Engineer: A methionine on a helix offers its flexible, oily side chain at the site we are considering. The target is YhbY, a ribosome assembly RNA-binding protein from Legionellales, and the binder is a nanobody.

Target sequence: MNKEQLLQLKKNAHHLKPVILIGQKGLSDAVMNETDVALNAHECIKVKVSGCERDERPMIINTLCESLNATLIDTIGHIAVIYRKNDKKSR

Starting nanobody: EVQLVESGGGLVQTGGSLRLSCTASGSLLSFNGIGWYRQVPGTQYELVAGILAFGKLIYEDSVKGRFTISRDNAKNTLYLQMNSLKPEDTGMYYCAGFRIGRGSTSWGQGTQVTVSS

Computed backbone of the complex, before any changes:
Amino acid sequence: MNKEQLLQLKKNAHHLKPVILIGQKGLSDAVMNETDVALNAHECIKVKVSGCERDERPMIINTLCESLNATLIDTIGHIAVIYRKNDKKSR
Amino acid sequence: EVQLVESGGGLVQTGGSLRLSCTASGSLLSFNGIGWYRQVPGTQYELVAGILAFGKLIYEDSVKGRFTISRDNAKNTLYLQMNSLKPEDTGMYYCAGFRIGRGSTSWGQGTQVTVSS
Repeated sequence: MNKEQLLQLKKNAHHLKPVILIGQKGLSDAVMNETDVALNAHECIKVKVSGCERDERPMIINTLCESLNATLIDTIGHIAVIYRKNDKKSR
Repeated sequence: EVQLVESGGGLVQTGGSLRLSCTASGSLLSFNGIGWYRQVPGTQYELVAGILAFGKLIYEDSVKGRFTISRDNAKNTLYLQMNSLKPEDTGMYYCAGFRIGRGSTSWGQGTQVTVSS
């Protein structure tokens, strides 16, 4: 990913609608599947982590990205912006 | 089900060093991420350092360059080398392992680190 692509992804993040919510159960199978589907559909999405009594947000987001082959683009408070290019050329 | 036991805490002077150990009753590789958390008096728990399944290292900004996380998979032991310790590092340090799925997190009992002026 070049610098101009990264800058454009950060700029467009303000308009992103899909928000994956990660609560007290962490990275459940349901959350992992929902996030994978959202990345396939939108490539760039927002993820919000809440309900942590301990600051587990860094571990959760980094684990999510590693497991789904996604890139952490930005962090805005409790919201992470993650990206995965859809290389499937079905169109 | 995997038990985690921390050791190596204690009292040390500012500028000193400590090495924490965390021994697991099973394989450390069963975790998608494993690391050290601390509770500094009057604050919430925070991640200090972690190792992800594929070897990525995570450090809190305030400890970068001073702390080093490592593991010995043959001994099922996670380490935290803490150098240039400051009074602000005083707290209870916990080893914790994270697994994807049903949100299972395994926590140790904690080991106290106290850094005197």

Analyst: That is target Met59, counting sequentially along each chain rather than by an antibody scheme. All structures and binding effects here are computed estimates, untested by experiment. Initially, the binder's CDR3 rests against target Leu27, Met32, Ile60 and Thr63, CDR2 meets Asn62 and Glu66, and the framework reaches Arg54 through Glu56.

Engineer: Suppose G103L goes into the binder. What happens to binding?

Analyst: It would probably weaken. Gly103 in CDR3 only grazes target Lys25, and with leucine no reliable pose emerges. The loop may need glycine's backbone freedom.

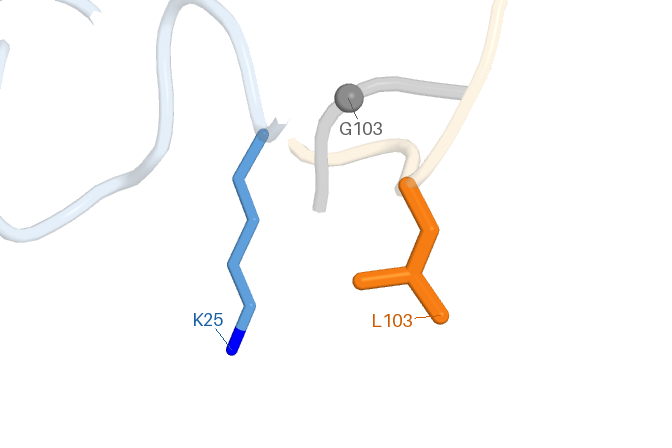
G103L overlaid on the parent's pose near target Lys25, with the old side chain gray, the new one orange and target residues blue. The close-ups each come from a single predicted structure, whose polar contacts are dashed; the text follows the consensus of the predictions, so the two can differ.

Engineer: Give me a verdict on S104R: tighter, looser or the same?

Analyst: About the same, as predicted. Neither serine nor the long, charged arginine keeps a lasting contact with the target from this CDR3 position, so the parent sequence stays.

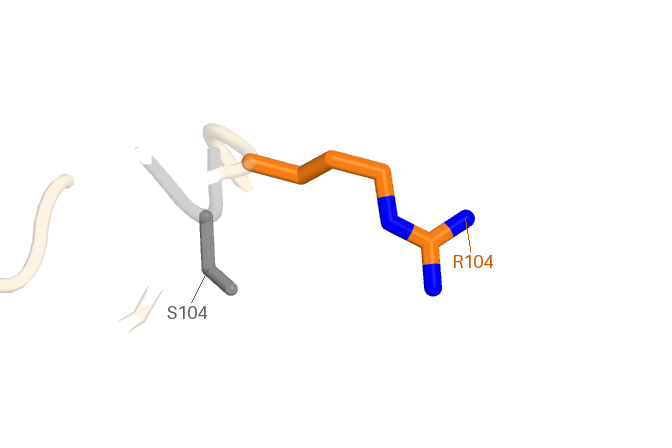
S104R with the old binder overlaid on the new pose, and no target residue near enough to draw.

Engineer: Is binding worse or better with T105F?

Analyst: Neither; it is expected to change little. Thr105 in CDR3 brushes target Glu56, whereas phenylalanine lies against Glu56, Met59 and Ile60. The contacts don't explain why that extra packing brings no gain, and the swap is dropped.

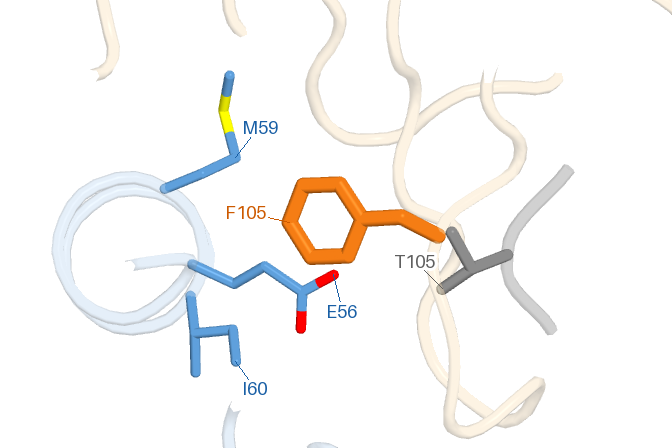
T105F with target Glu56, Met59 and Ile60.

Engineer: Up, down or flat: how does the G33T variant affect binding?

Analyst: Far down, in the prediction. Gly33 in CDR1 sits just within reach of target Met59, and the threonine variant has no dependable placement. A branched side chain may crowd the helix.

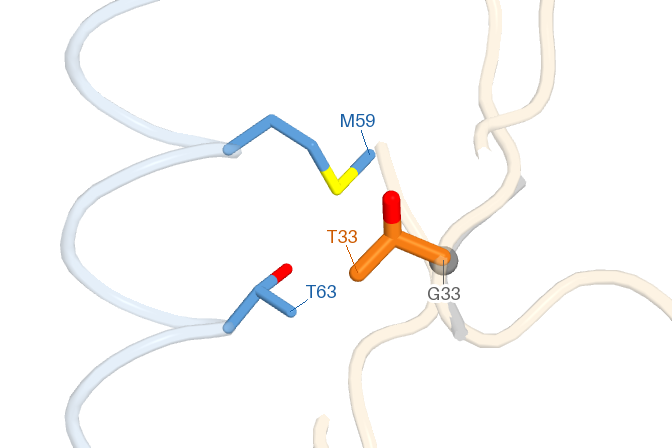
G33T overlaid on the parent's pose, with target Met59 and Thr63.

Engineer: Tell me plainly whether F98M helps or harms.

Analyst: It helps predicted binding. Phe98 in CDR3 presses against target Leu27, Ile60 and Thr63; methionine keeps those partners and adds Met59. A nonaromatic chain may fit this largely hydrophobic patch more easily than a rigid ring. F98M enters the parent sequence.

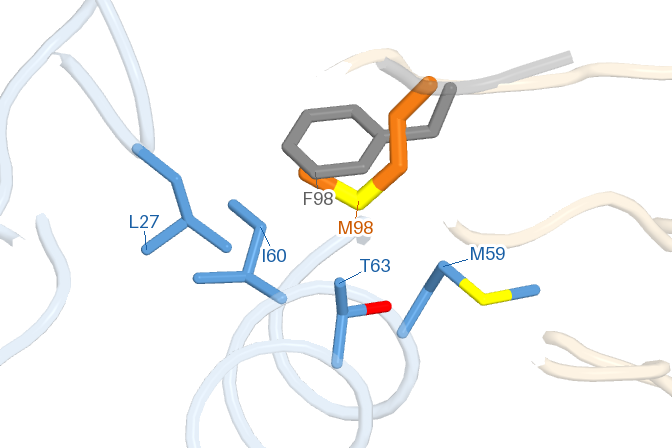
F98M with target Leu27, Met59, Ile60 and Thr63.

Engineer: What would happen if G33T were added to this new parent?

Analyst: Binding would probably weaken greatly. Binder Gly33 now skims both Met59 and Thr63 of the target, and threonine again leaves the pose uncertain.

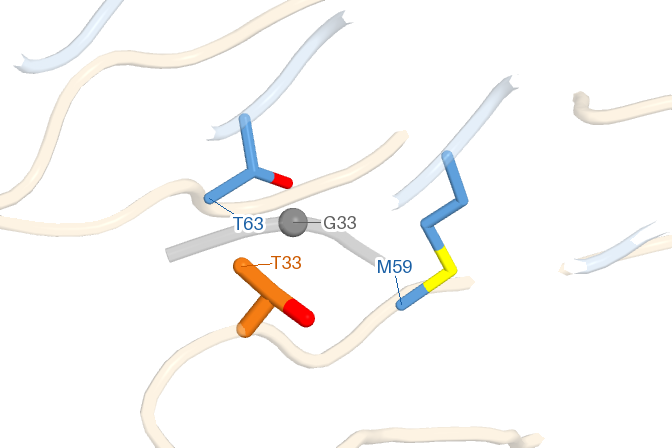
G33T beside target Met59 and Thr63.

Engineer: Tighter, looser or the same with M98L?

Analyst: Tighter, as modelled. Binder Met98 touches target Leu27, Met59, Ile60 and Thr63, while leucine here retains only Ile60 and Thr63, so the contacts don't explain the gain. Perhaps leucine, being less flexible, gives up less freedom on binding. The parent sequence now carries Leu98.

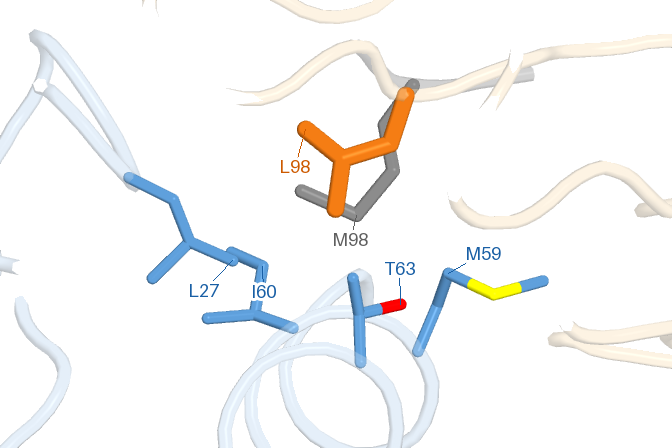
M98L with target Leu27, Met59, Ile60 and Thr63.

Engineer: With that in place, is binding worse or better with G103L?

Analyst: Much worse, by prediction. Binder Gly103 still lies lightly against target Lys25, and the variant finds no convincing pose. Changing position 98 has not made leucine acceptable here.

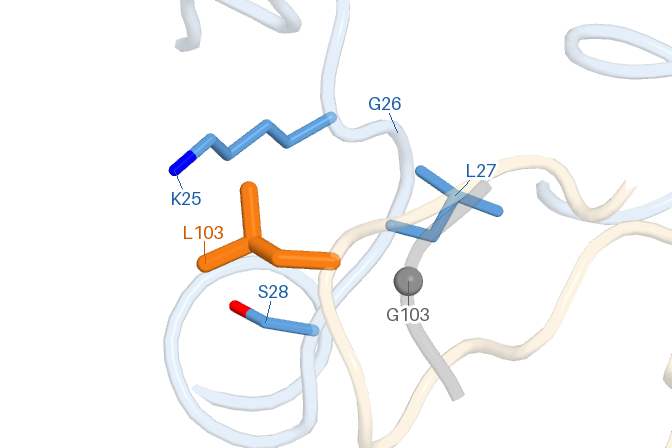
G103L with target Lys25, Gly26, Leu27 and Ser28.

Engineer: And G33T on this parent: up, down or flat?

Analyst: Predicted binding is sharply down. Glycine's faint contact with target Met59 and Thr63 gives way to an unsettled complex. The trouble persists whether binder position 98 holds phenylalanine, methionine or leucine.

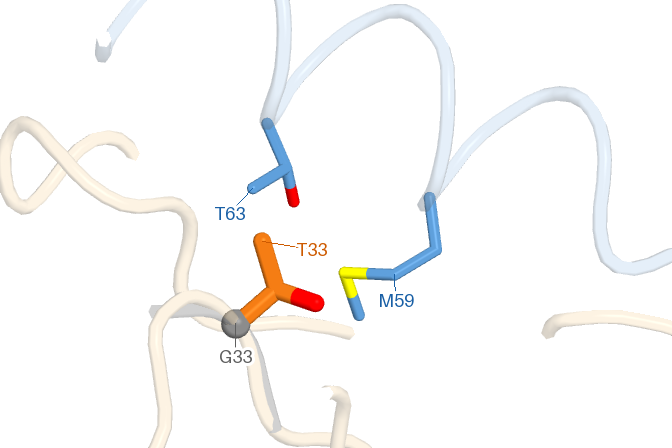
G33T superimposed on the parent's pose, near target Met59 and Thr63.

Engineer: Does G101V help or harm?

Analyst: It harms computed binding severely. Gly101 in CDR3 forms a hydrogen bond from its backbone to that of target Leu27, and with valine the binder cannot be placed reliably. Such bonds need precise geometry, which valine's branched side chain may disturb.

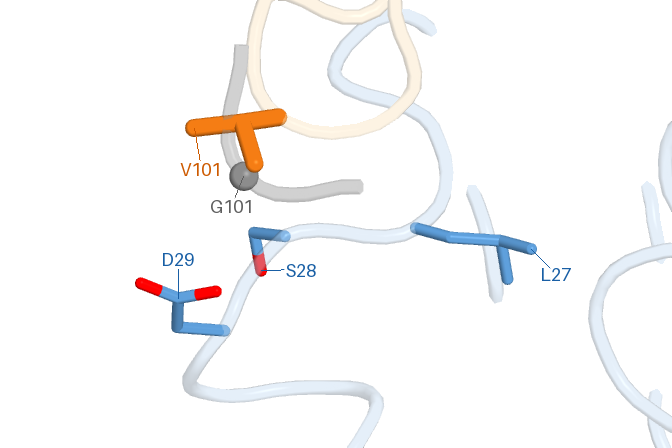
G101V with target Leu27, Ser28 and Asp29.

Engineer: Suppose G35T is introduced. What then?

Analyst: Binding would likely fall a long way. Gly35 in CDR1 just reaches target Met59, and threonine yields no trustworthy pose. This glycine may leave room that the target's methionine needs.

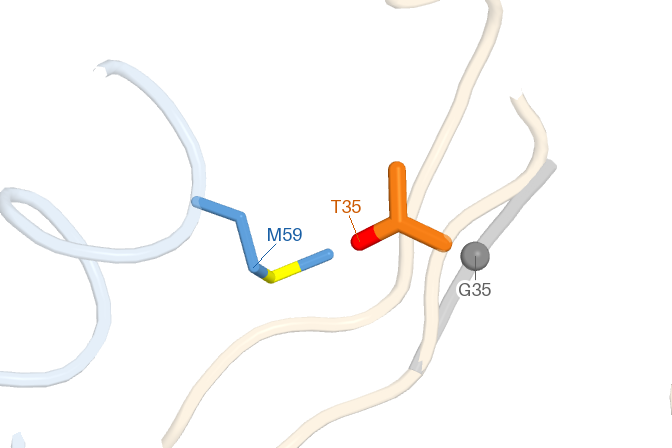
G35T overlaid on the parent's pose, with target Met59.

Engineer: What is the verdict on I100N?

Analyst: Far looser, in the prediction. Ile100 in CDR3 nestles against target Leu27, Met32 and Thr63, while the asparagine variant has no clear docking position. Burying a polar amide against mostly oily partners probably costs hydrogen bonds to water without replacing them.

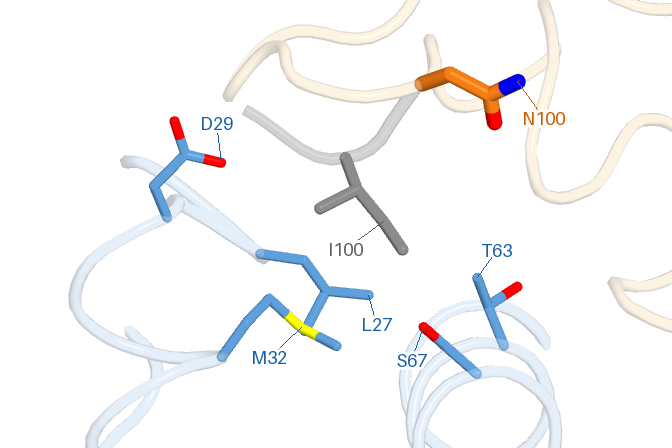
I100N overlaid on the parent's pose, with target Leu27, Asp29, Met32, Thr63 and Ser67.

Engineer: Is G33M worse or better?

Analyst: It is expected to bind far worse. Binder Gly33 grazes target Met59 and Thr63, and methionine leaves the pose in doubt. Since a flexible, nonpolar chain suffers as threonine does, the likely issue is space or backbone shape more than polarity.

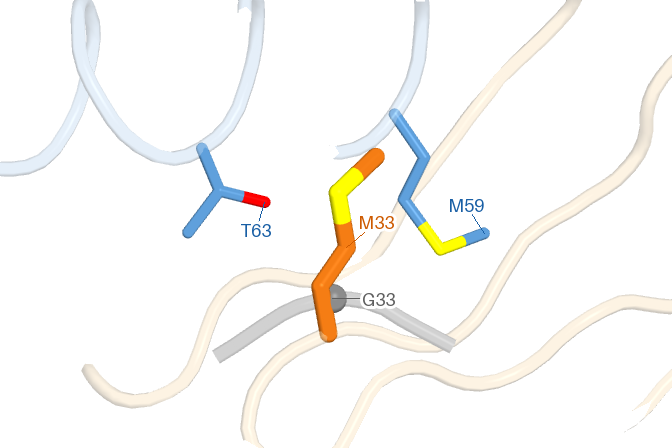
G33M with target Met59 and Thr63.

Engineer: Does binding go up, down or stay flat with L52F?

Analyst: Up, as modelled. Leu52 in CDR2 contacts target Asn62 and Glu66; phenylalanine also covers Met59 and Thr63, its broad ring plausibly suiting the helix face. Binder Tyr37 gains packing against Met59 and a hydrogen bond to its backbone. At target Glu66, binder Ala53 trades a backbone hydrogen bond for packing, while Phe54 loses both kinds of contact. The gain may reflect this whole adjustment, and L52F joins the parent sequence.

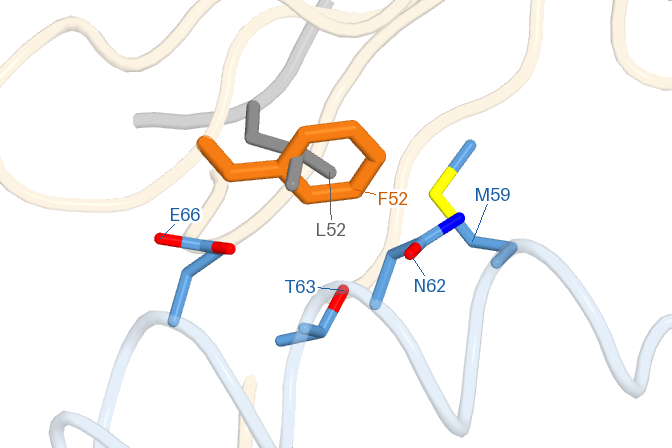
L52F with target Met59, Asn62, Thr63 and Glu66.

Engineer: Plainly, does G101V help or harm in that setting?

Analyst: It harms predicted binding greatly. Binder Gly101 still makes its main-chain hydrogen bond with target Leu27, and valine again gives no credible arrangement.

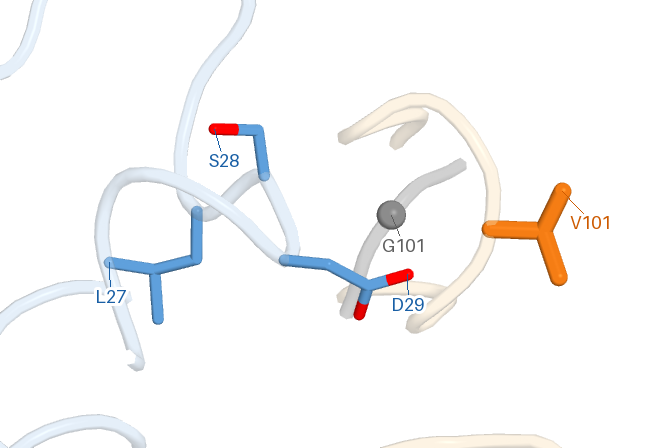
G101V overlaid on the parent's pose, with target Leu27, Ser28 and Asp29.

Engineer: Suppose G33T accompanies the binder's Phe52. What happens?

Analyst: Binding would probably weaken a great deal. This time there is a pose: where glycine only brushes target Met59 and Thr63, threonine packs against both and hydrogen-bonds to Thr63. Binder Lys56 also gains a salt bridge with target Glu66, and binder Thr105 reaches Met59. However, the binder loses Tyr37's hydrogen bond to Met59, Phe52's packing there, and Leu47's contact with target Pro58. Added bulk may shift the helix out of a better fit, so the parent sequence keeps glycine.

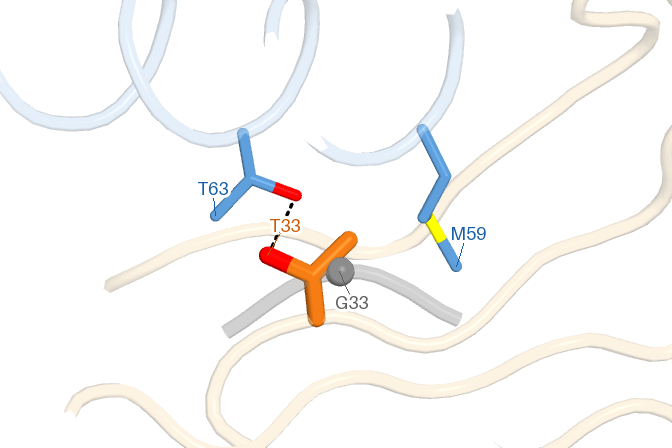
G33T against target Met59 and Thr63.

Engineer: Which design comes out best overall?

Analyst: The one carrying L52F/F98L, with position 98 reached by way of methionine. It is predicted to bind far better than the start, though its modelled interface is only moderately certain.

Final nanobody: EVQLVESGGGLVQTGGSLRLSCTASGSLLSFNGIGWYRQVPGTQYELVAGIFAFGKLIYEDSVKGRFTISRDNAKNTLYLQMNSLKPEDTGMYYCAGLRIGRGSTSWGQGTQVTVSS

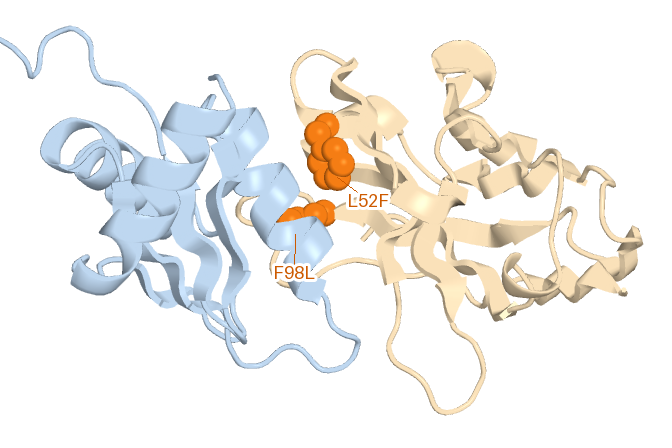
The whole final complex, with the target pale blue, the binder pale orange and the L52F/F98L side chains as orange spheres.

Engineer: So what does this target want from a binder?

Analyst: The predictions favor hydrophobic cover around target Met59 and Thr63. That means an aromatic ring at binder position 52, leucine ahead of methionine or phenylalanine at 98, and a nonpolar residue such as Ile100 against target Leu27 and Met32. In the final complex, Leu98 reaches target Leu27 and Met59 as well as Ile60 and Thr63.

Around these, binder Tyr37 and Leu47 meet target Met59, Tyr45 and Trp107 meet target Arg54, and Ala53, Lys56 and Ile58 meet target Glu66, though no variant tests those positions.

The predictions also favor keeping the binder's glycines at 33 and 35, facing the helix, at 101, where the backbone bonds to target Leu27, and at 103. They argue against bulk at those sites and a polar amide at 100, and show no clear benefit from arginine at 104 or phenylalanine at 105. Added contacts alone are a poor guide to predicted binding here; how the side chains fit together seems to matter more.